The target is Ribonuclease P protein component 1 from Thermoplasmata, possibly one domain of it, with this sequence: MKAGDFRRRELIGLEVEIVQATCASYLEIRGKVVDETRNTFVIEHEGAEKVVPKECCEFLFREGSHAFKVSGKDIKFRPEDRIKKVR
The binder is an antibody Fv, a VH paired with a VL, which started as: VH: QVHLVQSGSELKKPGASVKVSCKASGYDLEYLLIKWVRQAPGQGLEWMGWIFIGNGQTAYAQGFTGRFVFSLDTSVDTAFLEISSLKTEDTGIYYCATEPSFYDPSYSLYSGGLIVWGRGTLVTVSS VL: QSVLTQPPSASGTPGQSVNISCSGSSSNIGSAYVYWYQQLPGTAPKLLIYRNNQRPSGVPDRFSGSKSDTSASLAISGLRSEDEADYYCATYDNSLNQWLFGGGTKLTVL

Co-folded model of the target and the binder:
Amino acid sequence: MKAGDFRRRELIGLEVEIVQATCASYLEIRGKVVDETRNTFVIEHEGAEKVVPKECCEFLFREGSHAFKVSGKDIKFRPEDRIKKVR
Amino acid sequence: QVHLVQSGSELKKPGASVKVSCKASGYDLEYLLIKWVRQAPGQGLEWMGWIFIGNGQTAYAQGFTGRFVFSLDTSVDTAFLEISSLKTEDTGIYYCATEPSFYDPSYSLYSGGLIVWGRGTLVTVSS
Amino acid sequence: QSVLTQPPSASGTPGQSVNISCSGSSSNIGSAYVYWYQQLPGTAPKLLIYRNNQRPSGVPDRFSGSKSDTSASLAISGLRSEDEADYYCATYDNSLNQWLFGGGTKLTVL
């Protein structure tokens, strides 16, 4: 995936790792994105839903064998709003 | 592929300190949580905690928040476990382990499990 | 004492099947994925089952995992002498916010 494409797509259903965070406890969270709000992701981690703030984290999303790293500051807004604002 | 190479066995007296190393090699090492697991002789596995290679942040399991310190030397991609004020009950094998990044095609749908293990470092504390 | 309870030993004869149980609680097995590790004598543990019932590449399909409620089970069919090892369940505990290992089960193949 090209670097700019993440802003135009739904991230729900992708595998995700948190690879930078101000709070160490977020670095352990890995799993599947199950919901997204303006400022958060809801990630299923080990069977439980965890609410993770976007702004203080960097995320490594996976689509098949391809992965892309995104700063949470760059993906604020829900997908429907983000798609409208990209362009 | 990620590999973990641990330092050799150690024989120590009570009251001394020991520092066990775990050198990581492979790709995407900055995304690894290096996890530490203890096994006393004839006993089961005990979860000790982890250190993140990317920035050295740590977490310790309950019971391992005192004499046990994880550290990192990013210049050589090596994690360390230091145990101070050694006691005879610290005798055991100390493993490092990790779940590689999902960038690794061999583990593309994998999460949560420790698939890569060091061979372990035996620490013997004996008077 | 281990929060995850396993029988300390199990046994079977070559060609038969064995189940190894792992009992926990709603804060761990009841809400989180279960993992199984095999430890052959004198070696490091090896991931055998992940996410309740998935096998990593190279693990034969005679190893299978399942869970129900707050208990999990590792089933080994077609027992072989090389299956003689210690087996550990593992899971994340959402109340303690840490990983747990079961106490381990020593499997003897008679």
The structures and the binding outcomes described here were all computed from predicted interfaces; none of them has been measured.

The first round combined three mutations, VH L33I + VH S111G + VL A32V, with residues counted sequentially along each chain. In the starting design, our first reference, VH Leu33 in CDR-H1 lay against the target's Leu27 and Glu28. VH Ser111 in CDR-H3 only grazed the target's Glu46, and VL Ala32 in CDR-L1 sat against that same glutamate. Versus the reference, the triple variant was predicted to bind far worse, so the starting design stayed in place. The model could not settle on a trustworthy pose, so there were no new contacts to read. All three changes were modest in size, and nothing in the old contacts explains so large a drop.

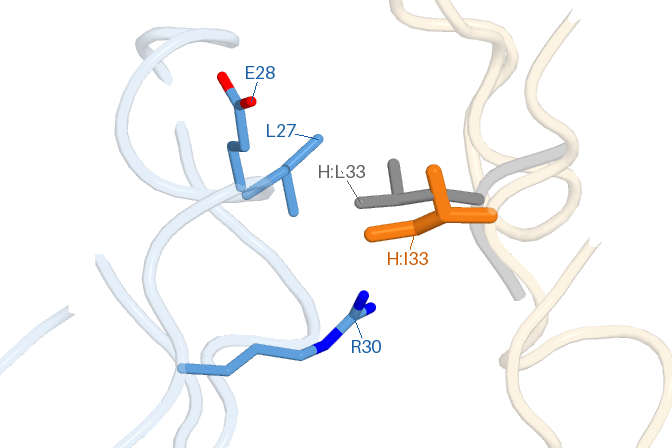
VH L33I laid onto the earlier design's pose, near the target's Leu27, Glu28 and Arg30, with the old side chain in gray, the new one in orange and target residues in blue. These views use one predicted model apiece and draw its polar contacts as dashes; the text counts only contacts that most of the models share.

The second round stayed within CDR-H3: VH E99R + P100G + Y107S. Glu99 had made only slight contact with the target's Arg30, while Pro100 and Tyr107 had no steady contact with the target. Seemingly, the variant's predicted affinity for the target was higher than the reference's, and it became the new reference. Arg99 now formed a salt bridge with the target's Glu17, although it also sat near the like-charged Arg30. The backbone hydrogen bond from VH Phe102 to Glu17 was lost. Pairing a positive side chain with an acidic one probably helped, but the three mutations were never separated.

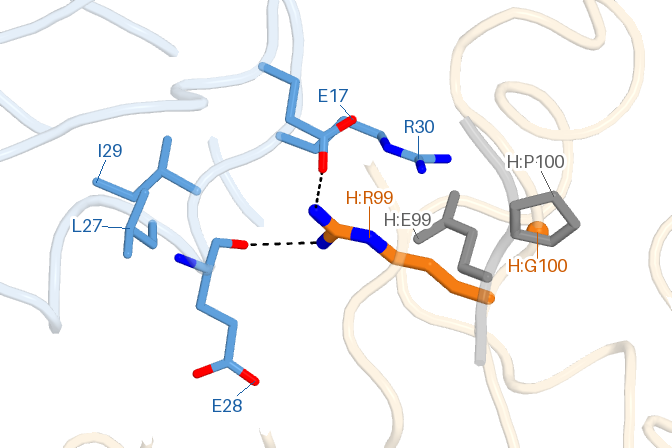
VH E99R and P100G, with the target's Glu17, Leu27, Glu28, Ile29 and Arg30.

Next came VH L33P + F52W + S108G, together with VL Y92E. Leu33 touched the target's Glu28, and Phe52 in CDR-H2 packed against Val19 and Leu27. Ser108 hydrogen-bonded to Arg62, and VL Tyr92 in CDR-L3 covered His45 and Glu46. The predicted call was reduced binding, and the reference stood. Pro33 now merely skimmed Glu28, Trp52 kept Leu27 but lost Val19, and VL Glu92 hydrogen-bonded to His45. Gly108 touched nothing, as might be expected of a residue with no side chain to offer Arg62. Which mutation cost most is unknown.

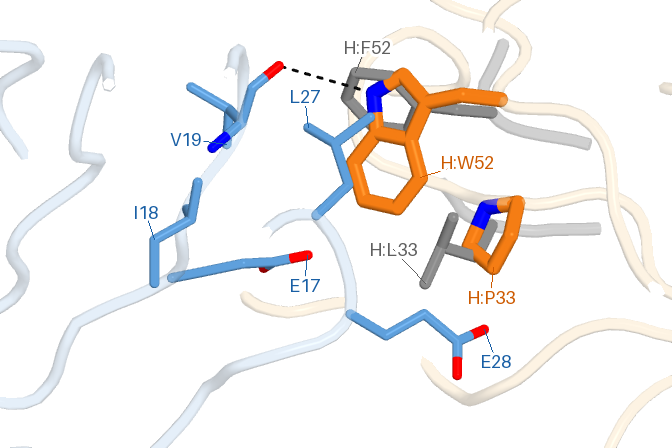
VH F52W and L33P, with the target's Glu17, Ile18, Val19, Leu27 and Glu28.

The fourth round tested VH G100P + F102E + D104N + P105S, all in CDR-H3. Phe102 was a hub, packed against the target's Glu17, Leu60, Phe61, Arg62 and Ala67, with its backbone hydrogen-bonded to Arg62. Pro105 lay on Ser65, Asp104 brushed Arg62, and Gly100 made no steady contact. Once this variant was considered, binding was expected to decrease relative to the reference, which was kept. Glu102 retained only the backbone hydrogen bond. Asn104 and Ser105 made slight contacts around Arg62, and VH Ser101 gained a hydrogen bond to Glu17. A charged side chain was probably a poor stand-in for an aromatic one beside Leu60 and Phe61.

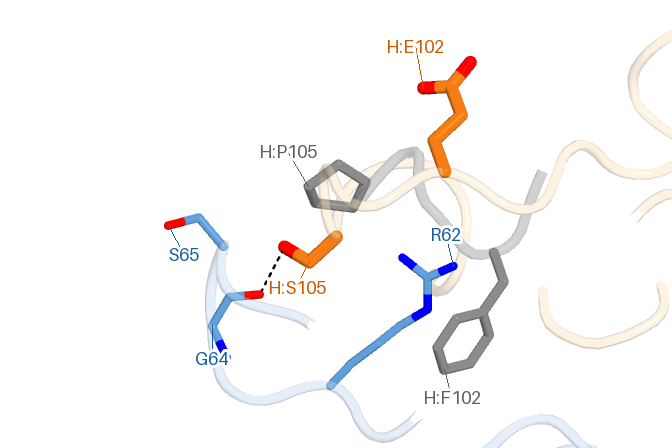
VH F102E and P105S, with the old binder laid onto the new pose, near the target's Arg62, Gly64 and Ser65.

Both chains changed in the next round: VH Y103D + VH S106G + VL Y33D. VH Tyr103 packed on the target's Ala67, and Ser106 touched nothing. VL Tyr33, in CDR-L1, hydrogen-bonded to Glu44 and lay over Glu46 and Gly47. Versus the reference, this variant was predicted to bind worse, and it was set aside. VH Asp103 lost its contact, and VH Phe102 no longer reached Phe61. VL Asp33 made a backbone hydrogen bond to Glu46, and VL Asn94 gained one to that residue's backbone. Still, Asp33 placed a negative charge close to the negative Glu46, a likely part of the penalty.

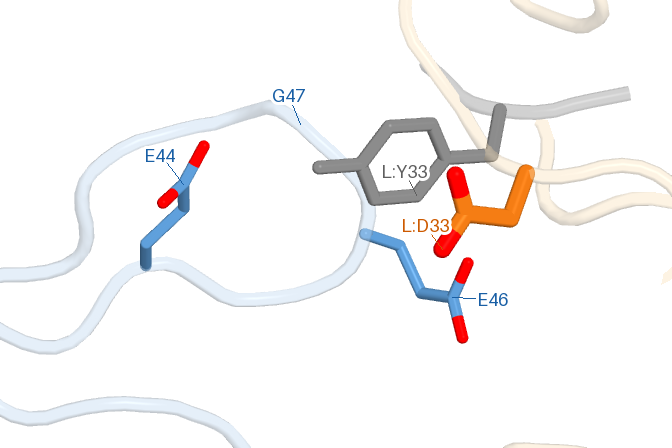
VL Y33D, with the target's Glu44, Glu46 and Gly47.

A single mutation followed, VH P105G, at the proline resting on the target's Ser65. Seemingly, the variant's predicted affinity was lower than that of the reference, which therefore remained. Gly105 touched nothing. VH Tyr110 picked up Arg62, but Phe102 lost Leu60 and Phe61, and Tyr103 lost Ala67. Because nothing else was changed, the predicted loss belongs to this position. Glycine lacks a side chain to pack, and it may also have left the loop less well held.

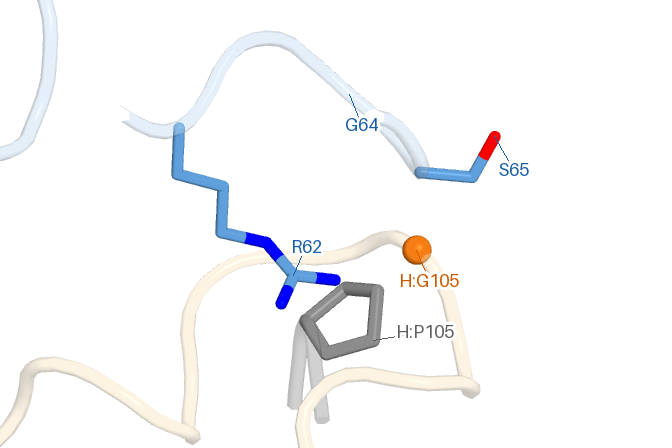
VH P105G, with the target's Arg62, Gly64 and Ser65.

The seventh round took up VH S108Q + VL Y33R + VL Y35K + VL N97A. VH Ser108 hydrogen-bonded to the target's Arg62. VL Tyr33 bonded to Glu44 and covered Glu46 and Gly47, VL Tyr35 both bonded to and packed on Glu46, and VL Asn97 came only marginally near Lys50. The predicted call was strongly reduced binding, with no change of reference. No reliable pose emerged. On charge alone, Arg33 and Lys35 might have seemed suited to the acidic Glu44 and Glu46, so the result is a caution against designing by charge alone. The contacts do not say which mutation did the harm.

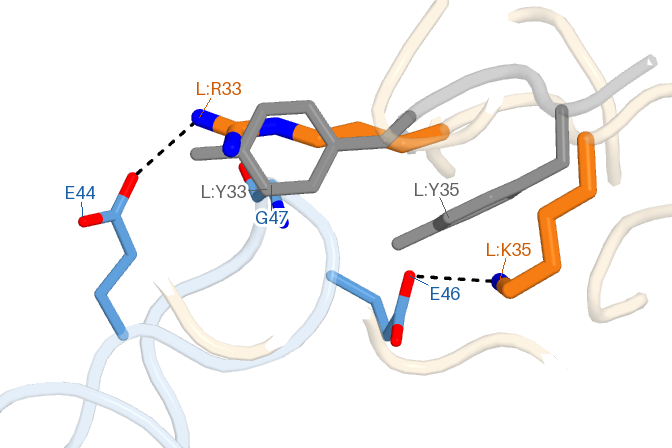
VL Y33R and Y35K, with the target's Glu44, Glu46 and Gly47.

Then came VH L33H + G100D + F102N. Leu33 still touched the target's Glu28, Gly100 had no steady partner, and Phe102 held its broad patch from Glu17 to Ala67. Once this variant was considered, binding was expected to fall far below the reference, which was retained. Again the prediction gave no dependable pose. Asparagine is smaller and more polar than phenylalanine, so it probably could not fill the same patch, though the other two mutations may have contributed.

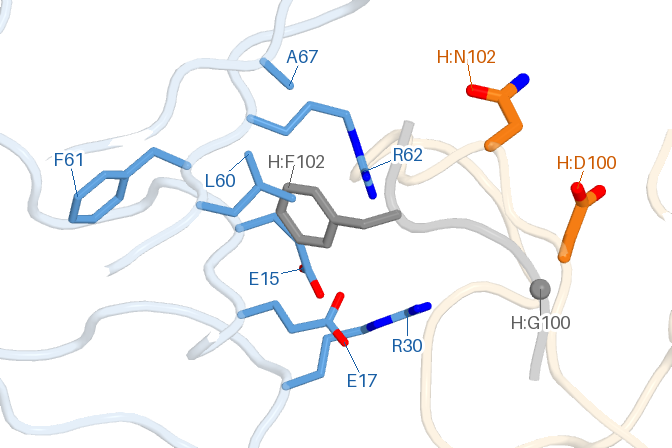
VH F102N and G100D laid onto the earlier design's pose, near the target's Glu15, Glu17, Arg30, Leu60, Phe61, Arg62 and Ala67.

Another single mutation was VH F52Y, where Phe52 packed against the target's Val19 and Leu27. Versus the reference, F52Y was predicted to bind better, and it was carried forward. Tyr52 kept both packing contacts and added a hydrogen bond to the backbone of Val19. Nearby, VH Pro105 gained Arg62 while Phe102 gave up Ala67. The likely reason is simple: tyrosine keeps the aromatic ring and adds a polar hydroxyl.

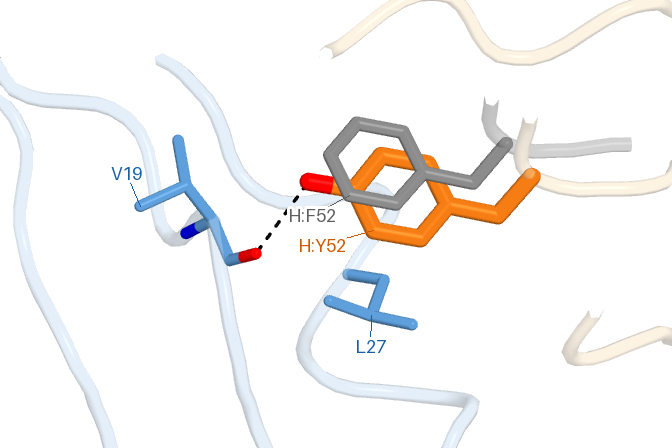
VH F52Y, with the target's Val19 and Leu27.

On this new reference, the tenth round placed VH F102E + VL Y33S + VL N94G. VH Phe102 now touched the target's Glu15, Val16, Glu17, Arg30, Leu60, Phe61 and Arg62. VL Tyr33 held Glu44, Glu46 and Gly47, and VL Asn94 hydrogen-bonded to Lys50. Seemingly, the variant's predicted affinity was far lower than the reference's, and the mutations were dropped. The model offered no pose to trust. Two aromatic side chains had been lost at once, which probably stripped away much of the packing, but their shares cannot be separated.

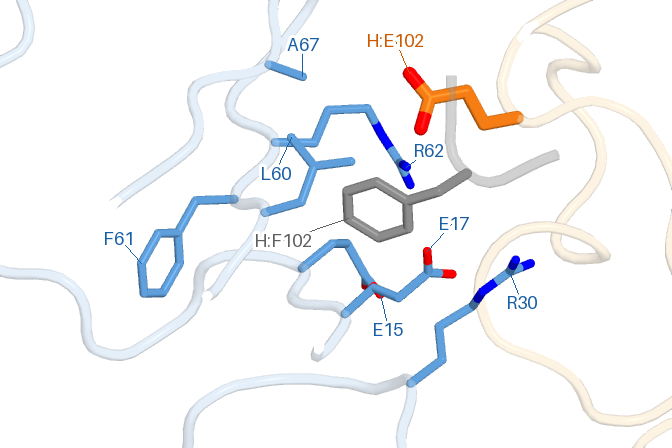
VH F102E laid onto the earlier design's pose, near the target's Glu15, Glu17, Arg30, Leu60, Phe61, Arg62 and Ala67.

The next variant was VH L33W + VH S111H + VL S31N + VL Y33F. VH Leu33 touched the target's Glu28, and Ser111 lightly met Arg30 and Glu46. VL Ser31 skimmed Glu46, Gly47 and Ala48, beside Tyr33 with its hydrogen bond to Glu44. The predicted call was a large reduction in binding, leaving the reference unchanged. The whole pose shifted. Trp33 reached Glu17 as well as Glu28, but VH Tyr31 lost Val19, and VH Trp50 lost Ala24 and its hydrogen bond to Glu28. VL Phe33 kept its packing but, lacking a hydroxyl, lost Glu44. His111 and Asn31 still made only slight contacts. The bulk of Trp33 may have forced the shift, though this was not isolated.

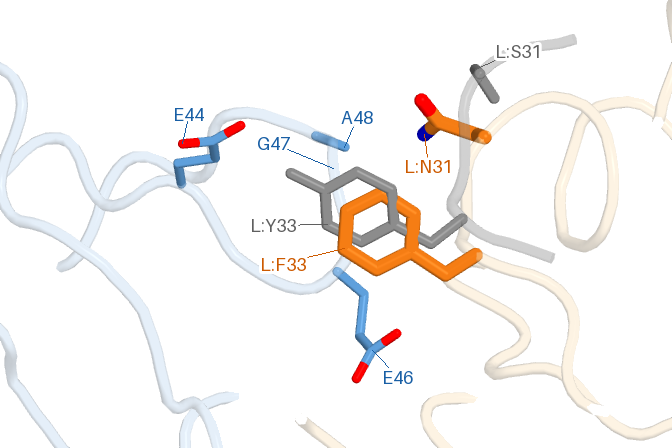
VL Y33F and S31N, with the target's Glu44, Glu46, Gly47 and Ala48.

VH Y52H + VH S108I + VL Y33N came next. Tyr52 packed on the target's Val19 and Leu27 and bonded to the backbone of Val19, Ser108 bonded to Arg62, and VL Tyr33 held Glu44, Glu46 and Gly47. Once this variant was considered, binding was expected to decrease relative to the reference, which held its place. His52 kept the hydrogen bond but not the packing on Val19. Ile108 packed on Glu15 and Arg62, and VL Asn33 bonded only to Glu46. There were scattered gains at Thr22, Lys69 and Ala67, but VH Arg99 and Gly100 lost their hydrogen bonds to Glu28 and Arg30. Isoleucine cannot replace serine's side-chain hydrogen bond, which may be part of the cost.

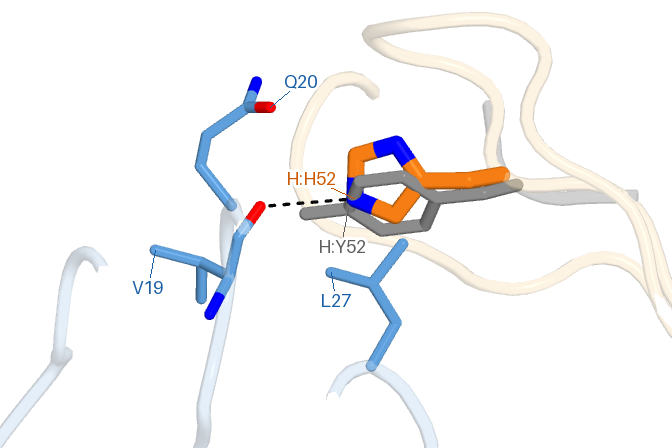
VH Y52H, with the target's Val19, Gln20 and Leu27.

Round thirteen joined VH F102N + VH G112H + VL Y33S. Phe102 and VL Tyr33 had the wide contacts already described, and the backbone of VH Gly112 hydrogen-bonded to the target's Glu46. Versus the reference, this variant was predicted to bind far worse, so nothing was carried over. No convincing pose was found. Small polar residues had replaced two large aromatic ones, a plausible cause, but G112H cannot be excluded.

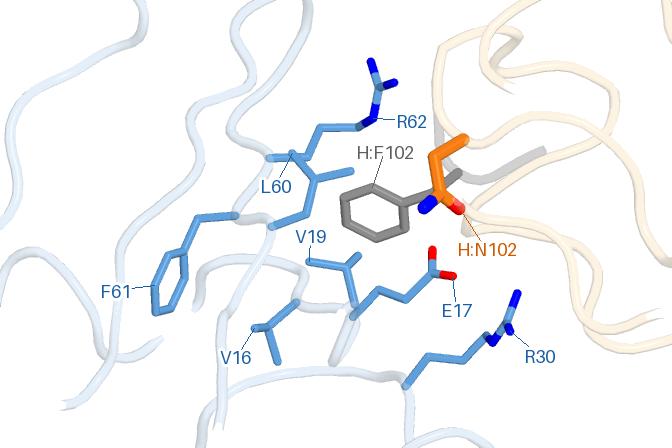
VH F102N, with the target's Val16, Glu17, Val19, Arg30, Leu60, Phe61 and Arg62.

A gentler change at the same phenylalanine appeared in VH F102Y + VH P105D + VL Y92D + VL N94S. Pro105 lay on the target's Arg62, VL Tyr92 lightly touched Glu28 and Lys50, and VL Asn94 bonded to Lys50. Seemingly, the variant's predicted affinity was far lower than that of the reference, which stayed. The pose moved, and Tyr102 kept only Arg62 while bonding to the backbone of Gly64. Asp105 and Ser94 touched nothing. VH Lys35 lost its salt bridge with Glu28, and Arg99 and Gly100 lost hydrogen bonds. VL Asp92 also sat near Glu28, where like charges probably repelled.

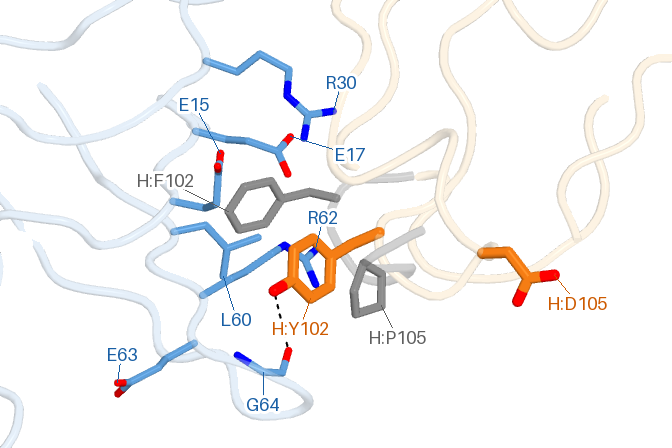
VH F102Y and P105D, with the target's Glu15, Glu17, Arg30, Leu60, Arg62, Glu63 and Gly64.

The following round held VH K35R + VL Y92G + VL N94D + VL W99S. VH Lys35 formed a salt bridge with the target's Glu28, and VL Trp99 bonded to Glu28 and packed on Glu46. VL Tyr92 made slight contacts, and VL Asn94 bonded to Lys50. The predicted call was strongly reduced binding, and the reference survived. No usable pose came back. K35R preserved the positive charge, so losing the large Trp99 side chain is a likelier suspect, though unproven.

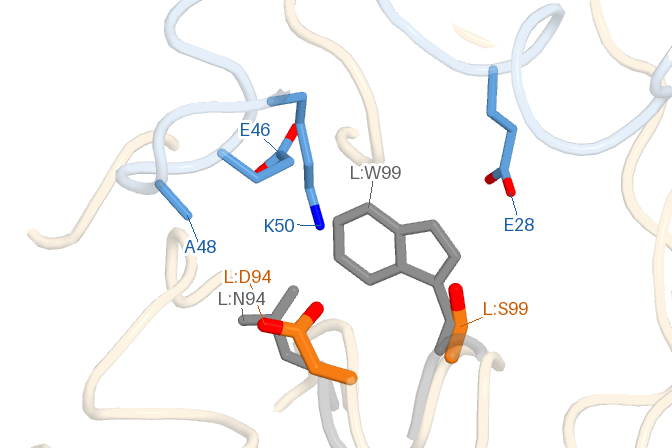
VL N94D and W99S laid onto the earlier design's pose, near the target's Glu28, Glu46, Ala48 and Lys50.

The sixteenth round brought VH I115V + VL A32F + VL Y35H + VL Q98G. VH Ile115 and VL Gln98 had no steady contact with the target, VL Ala32 barely met Glu46, and VL Tyr35 bonded to and packed on Glu46. Once this variant was considered, binding was expected to increase relative to the reference, and it took over that role. Phe32 now packed on Glu46 and Ala48. His35 kept its hydrogen bond but lost its packing, and VL Asn94 lost Lys50. The larger surface of Phe32 probably helped, although four mutations share the result.

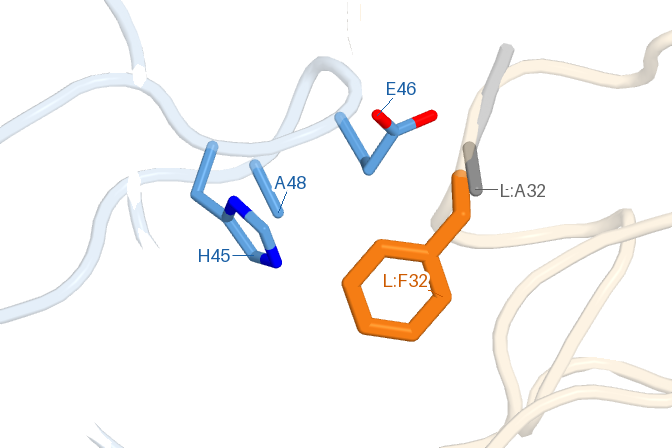
VL A32F, with the target's His45, Glu46 and Ala48.

VH Y31K was tried alone, at a CDR-H1 tyrosine packed on the target's Val19 and Leu60. Versus the reference, Y31K was predicted to bind worse, and it was not kept. Lys31 still packed on both residues, so the listed contacts do not explain the drop. A charged chain may simply be less at ease than an aromatic ring against two greasy residues.

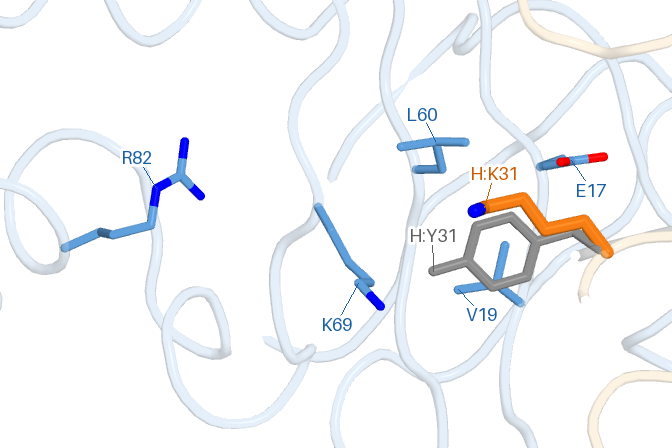
VH Y31K, with the target's Glu17, Val19, Leu60, Lys69 and Arg82.

The best design overall was therefore the one from the sixteenth round, carrying VH F52Y, E99R, P100G, Y107S and I115V with VL A32F, Y35H and Q98G. It was predicted to bind far better than the starting design: VH: QVHLVQSGSELKKPGASVKVSCKASGYDLEYLLIKWVRQAPGQGLEWMGWIYIGNGQTAYAQGFTGRFVFSLDTSVDTAFLEISSLKTEDTGIYYCATRGSFYDPSSSLYSGGLVVWGRGTLVTVSS VL: QSVLTQPPSASGTPGQSVNISCSGSSSNIGSFYVHWYQQLPGTAPKLLIYRNNQRPSGVPDRFSGSKSDTSASLAISGLRSEDEADYYCATYDNSLNGWLFGGGTKLTVL

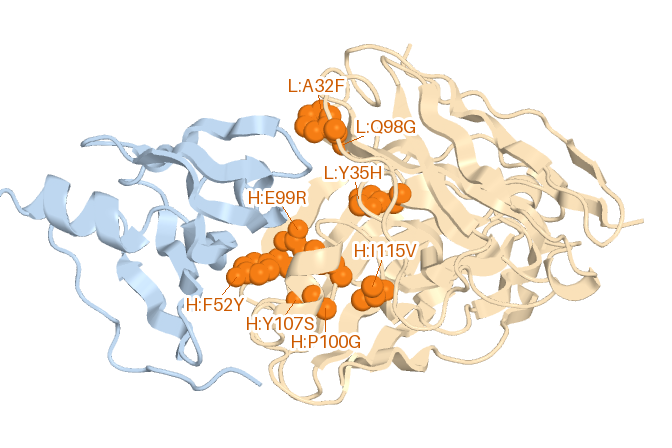
The whole final complex, with the target in pale blue, the binder in pale orange and the side chains that differ from the start as orange spheres.

What does this target want from a binder? The predictions favor an aromatic residue at VH 102, spread between Glu15 and Arg62: Glu, Asn and even Tyr there all appeared in losing variants, though never alone. At VH 52 they favor tyrosine, which packs on Val19 and Leu27 and also hydrogen-bonds; its gain over phenylalanine was isolated. Tyr31 and Pro105 in VH are also best kept, since Y31K and P105G each lost alone. At VH 33, leucine outlasted Ile, Pro, His and Trp, always in mixed company.

The target's acidic residues call for selective pairing. Arg99 and Lys35 in VH suit Glu17 and Glu28. Around Glu44 and Glu46, the predictions favor VL Tyr33, with Phe32 and His35 beside it; every replacement of Tyr33 sat in a losing group, including arginine. VL Trp99 and VH Ser108 also look worth keeping, on less certain evidence. The main things to avoid are negative side chains near Glu28 or Glu46, small or charged replacements for the buried aromatics, and the assumption that a positive charge will help wherever the target is acidic.